The target is a HEPN domain-containing protein from Alphaproteobacteria.

Target sequence: MVAVADEYRLSASLLLRNGRPREPRSRAPFRMVAIHAVELYLNAFLLHSGHAAGQVRGLQHNLAARADLACEFGLSLRKRTREHLHAMARSREFLITRYVPSGTSLSEINRLQATLAEVAQKVSAAI

Starting antibody Fv, numbered sequentially along each chain: VH: EVQLVESGGGLVQPKGSLKLSCAASGFTSNVLASNWVRQAPGKGLEWVARIFSKKNEYATYYADSVKDRFTISRDDSQSMLYLQMNNLKTEDTAMYYCVRRSVIKRRGGGPSVDYYWGQGTLVTVSA VL: DIQMTQSTSSLSASLGDRVTISCRASQDISFLLNWYQQKPDGTVKVLIYYISNLLSGVPSRFSGSGSGTDYSLTISNLEQEDIATYFCQQDLNAPPTFGGGTKLEIK

A model of the two together, with the target as the first chain:
Amino acid sequence: MVAVADEYRLSASLLLRNGRPREPRSRAPFRMVAIHAVELYLNAFLLHSGHAAGQVRGLQHNLAARADLACEFGLSLRKRTREHLHAMARSREFLITRYVPSGTSLSEINRLQATLAEVAQKVSAAI
Amino acid sequence: EVQLVESGGGLVQPKGSLKLSCAASGFTSNVLASNWVRQAPGKGLEWVARIFSKKNEYATYYADSVKDRFTISRDDSQSMLYLQMNNLKTEDTAMYYCVRRSVIKRRGGGPSVDYYWGQGTLVTVSA
Amino acid sequence: DIQMTQSTSSLSASLGDRVTISCRASQDISFLLNWYQQKPDGTVKVLIYYISNLLSGVPSRFSGSGSGTDYSLTISNLEQEDIATYFCQQDLNAPPTFGGGTKLEIK
Repeated sequence: MVAVADEYRLSASLLLRNGRPREPRSRAPFRMVAIHAVELYLNAFLLHSGHAAGQVRGLQHNLAARADLACEFGLSLRKRTREHLHAMARSREFLITRYVPSGTSLSEINRLQATLAEVAQKVSAAI
Repeated sequence: EVQLVESGGGLVQPKGSLKLSCAASGFTSNVLASNWVRQAPGKGLEWVARIFSKKNEYATYYADSVKDRFTISRDDSQSMLYLQMNNLKTEDTAMYYCVRRSVIKRRGGGPSVDYYWGQGTLVTVSA
Repeated sequence: DIQMTQSTSSLSASLGDRVTISCRASQDISFLLNWYQQKPDGTVKVLIYYISNLLSGVPSRFSGSGSGTDYSLTISNLEQEDIATYFCQQDLNAPPTFGGGTKLEIK
């Protein structure tokens, strides 16, 4: 699971570099792939902690529930990262980035990069 | 033999304050999250607050009914959990329980989950 | 917040009966459903976590089932010590919330 998440994280980096700063829509592929990578890292940690694959899949795209459960089983996440995962879940950013990638409900690029980097590092170190 | 012992309950007037304590002993693994749960006389159980471990910067969550009036805290060096209750109302009258979950690693597998409840301490808010 | 509803507040049954206690969530709670037993003296213990996993020391006559929004606790071969109030609880999202409880009495 972590190996697949790593591939999505690498792809997110490539998509970010291919985005054009003056064209916000050009960052939509980065956002979608980065959010998915975060979900996959959290899935990998939950599976490592002993949760069944069907249980993890049943959480759907709820990043807040994933983060809270992972932290309850020992994943270390900084306060800002946890708050960001909750904000994305509340706004349903995973849906917005697929259909309407604009507006004030989208995360800042730097925030999403920081969240992905931390989740990747912390999950990889814990597994 | 795991034990959780609450103390600090008593009779208090409305708008008064109390600080509840929960002493823990006998835990052989890390305690990652701790909770307060209450039960009003003749009523059901209501979750009050949760605090995570140092790994999560002691992040806290509160029920809406107690938010901004109650503060959960912990002292890991003394194995203590606290609930500071301010601006108490008659509807805060309840038995207050300390609840801890701990993760026990198993050979060749992921963690198992143990749940522990204290005996409770009674808080009565009456004019 | 996720509301947990136990539509039956009180049940009476005879020793040896099979009893089923129902719990409904206001939205899908996946697998994050627990059951608690509160004895008449006020002591509380966890019976079941994650829908159907019995904690150590819980008799095998207790079982849990359900998915999505609908969950059940079943007690087969009811015994005197099973006199208690039973609560379901979701832990998917903060705040974790409990059902209103079902008081089980034995005739």

All structures and outcomes here are computed predictions, and none has been tested by experiment.

## Round 1: heavy-chain A33I

With heavy-chain A33I in CDR-H1, predicted affinity increases. Alanine only grazes target Glu72, whereas isoleucine packs against it, probably filling space the methyl group leaves open. Neighboring heavy-chain Leu32 gives up its own contact with Glu72, and heavy-chain Asn56 gains hydrogen bonds to target Arg82. The substitution is carried forward.

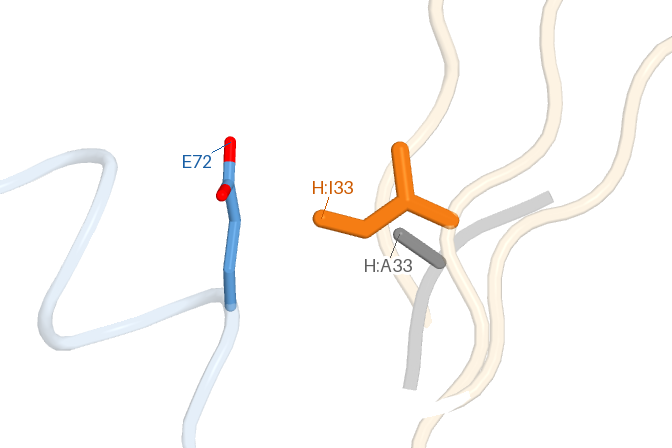
Heavy-chain A33I beside target Glu72, with the old side chain in gray, the new one in orange and the target residue in blue. The close-ups each come from a single predicted structure, whose polar contacts are dashed; only those that persist from model to model count as bonds in the text.

## Round 2: light-chain Y50I

Light-chain Y50I in CDR-L2 makes predicted affinity fall sharply. The tyrosine packs against target His51 and hydrogen-bonds to it, and isoleucine has neither the flat ring nor the hydroxyl. The variant cannot be placed reliably on the target, so its contacts are unknown and the loss of the ring is only a plausible cause. Tyr50 stays.

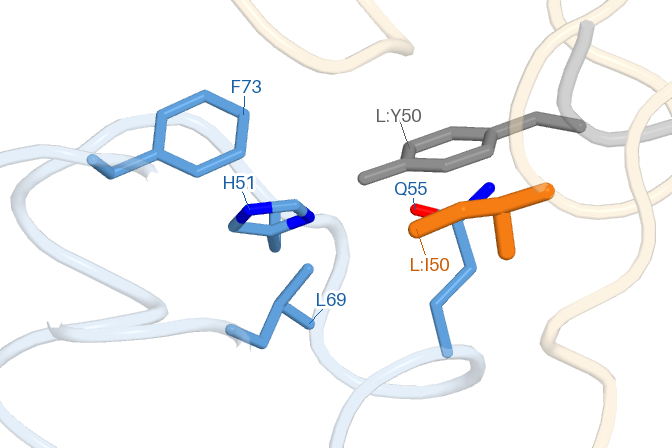
Light-chain Y50I with target His51, Gln55, Leu69 and Phe73.

## Round 3: heavy-chain R101V

The CDR-H3 substitution, heavy-chain R101V, comes out behind the best design so far in the prediction. Arginine lies against target Glu72 and forms a salt bridge with it. Valine, short and uncharged, makes no lasting contact with the target, which likely deprives the carboxylate of its charged partner. Arg101 is retained.

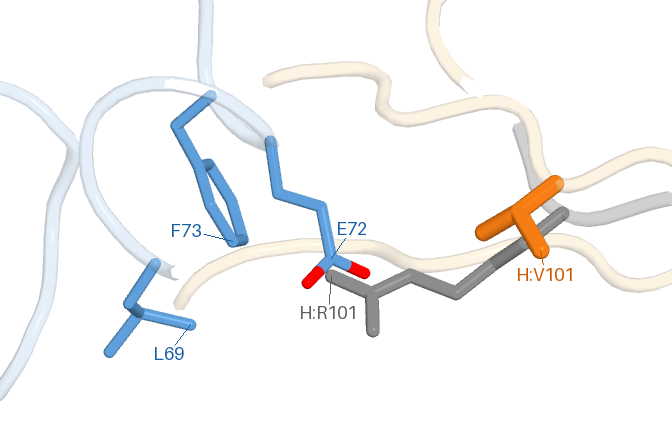
Heavy-chain R101V with target Leu69, Glu72 and Phe73.

## Round 4: heavy-chain K105P and light-chain A94Y

Heavy-chain K105P in CDR-H3 and light-chain A94Y in CDR-L3 are together computed to be favorable. Lys105 brushes target His48, while the proline lightly touches target Ser49 and Phe73 and may stiffen the loop. Ala94 has no consistent contact, but tyrosine reaches far enough to pack against target His86.

CDR-H2 also adjusts: heavy-chain Phe52 and Asn56 now pack against target Arg82, though Asn56 loses its hydrogen bonds to that residue. The gain cannot be assigned to either substitution from this round, and both are carried forward.

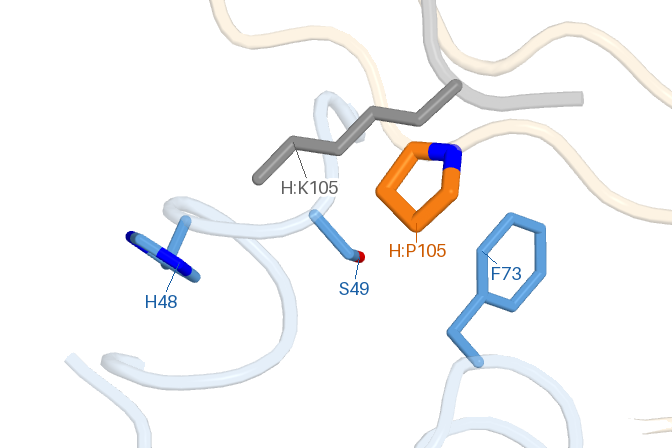
Heavy-chain K105P with target His48, Ser49 and Phe73.

## Round 5: heavy-chain F52H

Heavy-chain F52H in CDR-H2 decreases predicted affinity. Phenylalanine rests against target Cys71 and Arg82, whereas the smaller, more polar histidine only skims Cys71. Nearby, heavy-chain Asn56 loses its packing with Arg82 and heavy-chain Tyr61 its hydrogen bond to it, suggesting that the phenyl ring supports the surrounding patch. Phe52 stays.

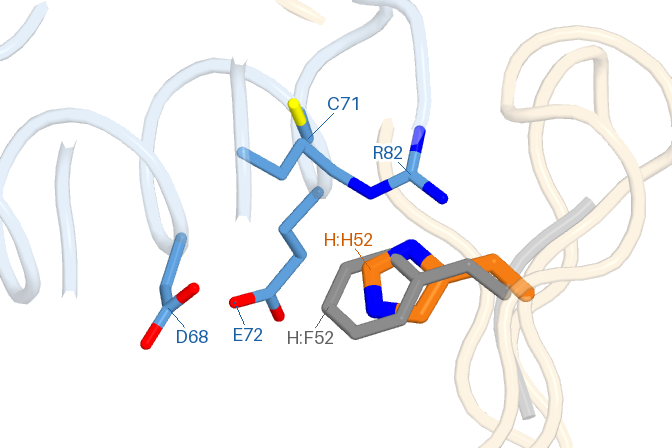
Heavy-chain F52H with target Asp68, Cys71, Glu72 and Arg82.

## Round 6: heavy-chain V103A

After heavy-chain V103A in CDR-H3, predicted affinity rises. Valine packs against target Phe73 alone, but alanine, although smaller, contacts both Glu72 and Phe73. Removing the branched side chain may let the loop settle closer to this target helix. Ala103 becomes part of the best design so far.

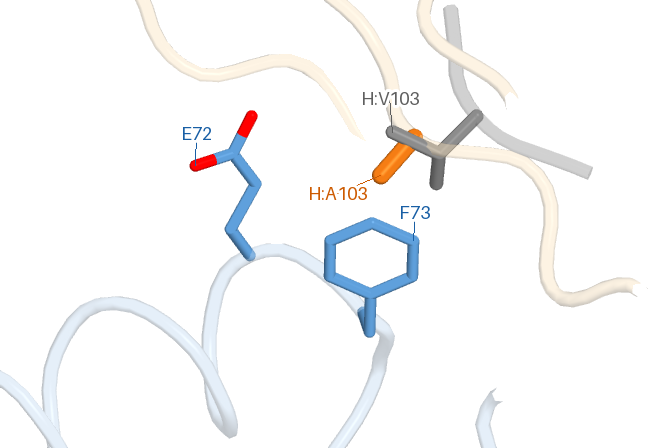
Heavy-chain V103A with target Glu72 and Phe73.

## Round 7: light-chain Y94N

Light-chain Y94N is computed to be unfavorable. In the best design so far, this CDR-L3 tyrosine packs against target Asp68 and His86 and hydrogen-bonds to Asp68. Asparagine can also form hydrogen bonds, but it appears too short and makes only glancing contact with either residue. This supports a contribution from Tyr94 itself, which is kept.

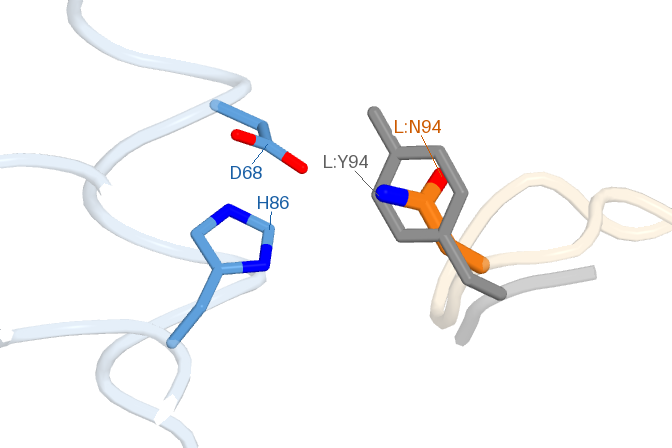
Light-chain Y94N with target Asp68 and His86.

## Round 8: heavy-chain V113G

With heavy-chain V113G in CDR-H3, predicted affinity falls steeply. Valine only grazes target Glu72 and Phe73, and glycine makes no stable contact. Heavy-chain Pro111 also loses its packing with target Gly50, but these small changes hardly explain so large a drop. One possibility is that flexible glycine loosens a loop shape that valine supports. Val113 remains.

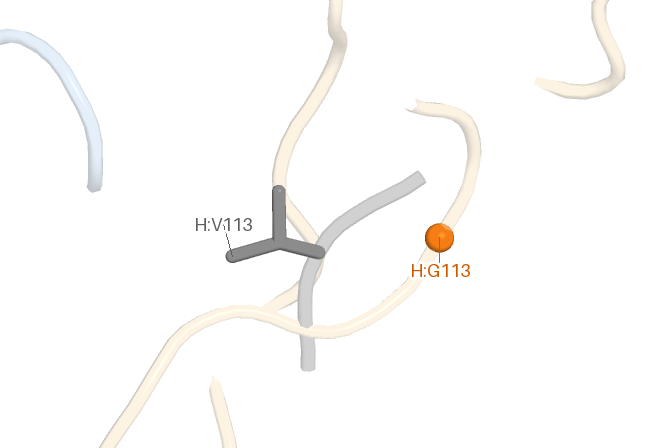
Heavy-chain V113G, with the old binder laid onto the new pose and no target residue close enough to be drawn.

## Round 9: light-chain L92T

Light-chain L92T in CDR-L3 leaves predicted affinity about the same. Leucine lightly touches target Leu59, Asn62 and Ala65, and threonine keeps marginal contact with the last two. There seems to be little hydrophobic packing to lose here. The substitution is not adopted.

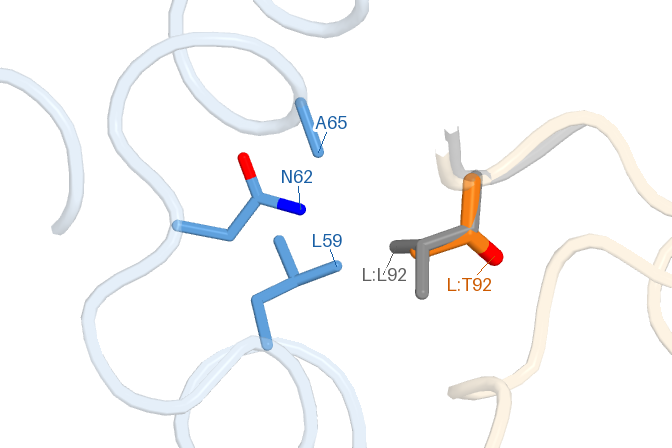
Light-chain L92T with target Leu59, Asn62 and Ala65.

## Round 10: heavy-chain F52W and K55Q

The CDR-H2 pair, heavy-chain F52W and K55Q, comes out behind in the prediction. Tryptophan keeps the contacts phenylalanine now makes with target Asp68, Cys71 and Arg82, and adds Glu72. Glutamine reproduces the lysine's hydrogen bonds to target Gly74 and Ser76, as well as its packing against Ser76.

The losses lie elsewhere: heavy-chain Asn56 and Tyr61 stop packing against Arg82, and light-chain Tyr94 loses its hydrogen bond to Asp68. The bulky indole may displace its neighbors, although the two substitutions are not tested separately. Neither is kept.

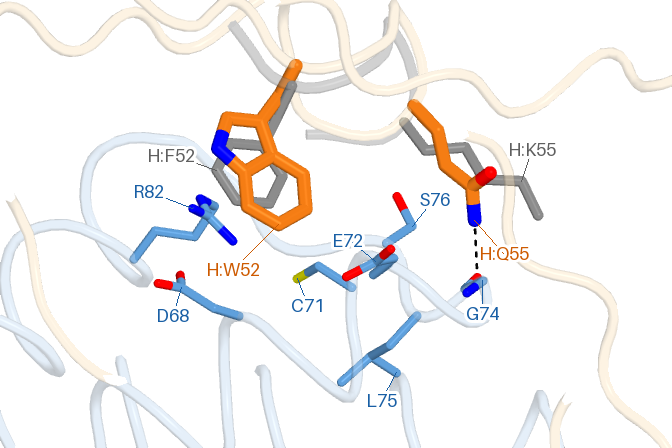
Heavy-chain F52W and K55Q with target Asp68, Cys71, Glu72, Gly74, Leu75, Ser76 and Arg82.

## Round 11: heavy-chain L32H and S34M

When heavy-chain L32H and S34M are made together in CDR-H1, predicted affinity is essentially unchanged. Neither position holds a contact with the target before or after, which may explain the tolerance. Between them, heavy-chain Ile33 loses its packing with target Glu72 at no evident net cost. Leu32 and Ser34 stay.

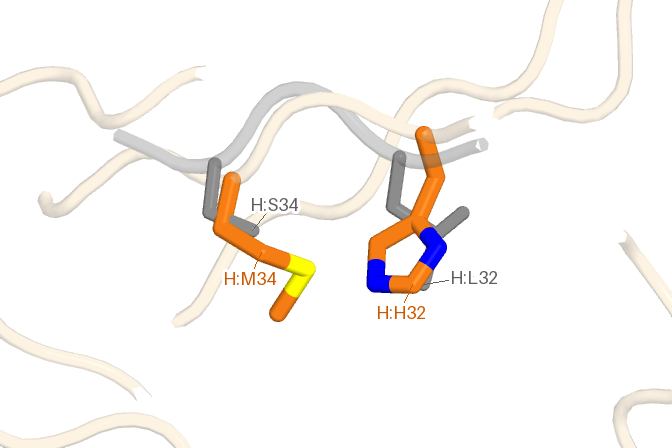
Heavy-chain L32H and S34M, with no target residue close enough to be drawn.

## Round 12: light-chain S30T

Light-chain S30T in CDR-L1 comes out roughly level with the best design so far in the prediction. Serine hydrogen-bonds to the backbone of target Gly58, while threonine, with its extra methyl group, instead packs against Gly58 and Leu59. Either the two interactions are comparable or neither matters much. Ser30 is retained.

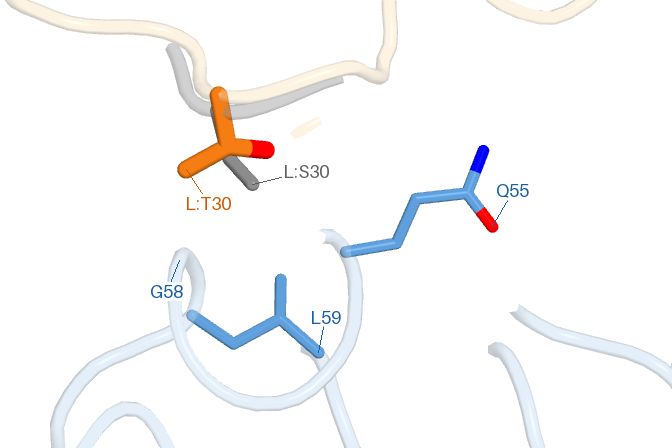
Light-chain S30T with target Gln55, Gly58 and Leu59.

## Round 13: heavy-chain R101F

Heavy-chain R101F in CDR-H3 is computed to be strongly unfavorable. Phenylalanine packs against target Glu72 and Phe73 but cannot form the arginine's salt bridge. Heavy-chain Arg50 picks up a salt bridge to Glu72 without rescuing the design, and heavy-chain Ala103 loses its packing there.

Both valine and phenylalanine lower predicted affinity, which points to a need for positive charge at this particular position. The rigid ring may add a further penalty by crowding the acid. Arg101 stays.

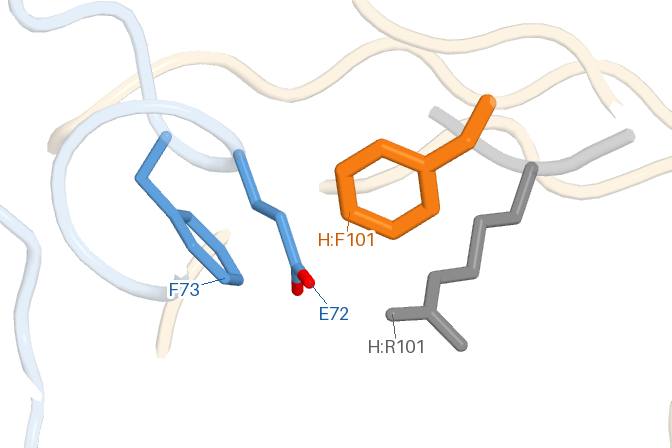
Heavy-chain R101F with target Glu72 and Phe73.

## Round 14: light-chain S30A and S52T

Light-chain S30A in CDR-L1 and S52T in CDR-L2 produce no clear change in predicted affinity. Alanine gives up the serine's hydrogen bond to target Gly58 and only brushes Gly58 and Leu59. Light-chain position 52 has no persistent contact with either side chain. As with S30T, the hydrogen bond appears dispensable. Neither substitution is carried forward.

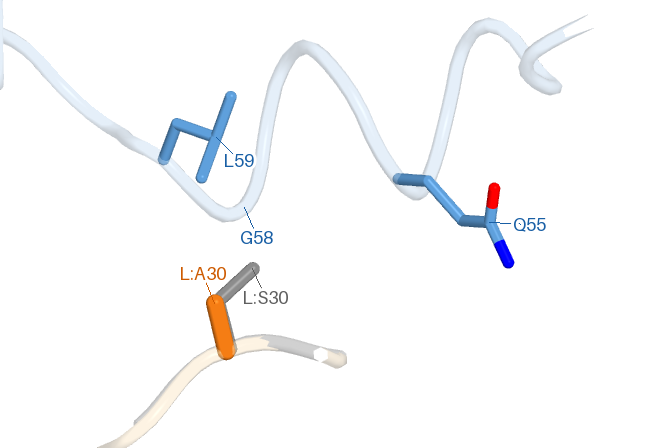
Light-chain S30A with target Gln55, Gly58 and Leu59.

## The resulting design

The best design overall carries heavy-chain A33I, V103A and K105P with light-chain A94Y. It comes out far ahead of the starting antibody in the prediction, and its interface is modelled with confidence.

Final sequence: VH: EVQLVESGGGLVQPKGSLKLSCAASGFTSNVLISNWVRQAPGKGLEWVARIFSKKNEYATYYADSVKDRFTISRDDSQSMLYLQMNNLKTEDTAMYYCVRRSAIPRRGGGPSVDYYWGQGTLVTVSA VL: DIQMTQSTSSLSASLGDRVTISCRASQDISFLLNWYQQKPDGTVKVLIYYISNLLSGVPSRFSGSGSGTDYSLTISNLEQEDIATYFCQQDLNYPPTFGGGTKLEIK

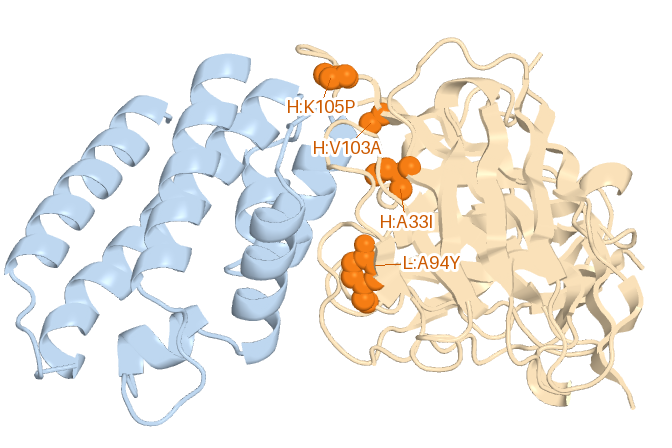
The whole final complex, with the target in pale blue, the binder in pale orange and the side chains that differ from the start as orange spheres.

The predictions favor a binder built around target Glu72 and Phe73. Heavy-chain Arg101 supplies a long, positively charged partner for the acid, with a small alanine at heavy-chain 103 and a larger isoleucine at heavy-chain 33 packing alongside. Heavy-chain Pro105 also lies against target Ser49 and Phe73 in the final model, though its separate contribution is unknown.

Around this center, the predictions favor aromatic side chains. Heavy-chain Phe52 fits against target Asp68, Cys71 and Arg82, while heavy-chain residues 55 to 57 hydrogen-bond to the target backbone. Light-chain Tyr94 spans target Asp68 and His86. Light-chain Tyr50 covers target His51 and Phe73, and its ring probably matters more than its hydrogen bond, which the final model lacks.

Light-chain positions 30, 52 and 92 and heavy-chain positions 32 and 34 tolerate the substitutions tried, with no predicted gain. The predictions argue against removing the charge at heavy-chain 101, placing glycine at heavy-chain 113, or trading either light-chain tyrosine for a shorter, nonaromatic residue. At heavy-chain 52 they disfavor a smaller polar ring, and possibly a bulkier one too.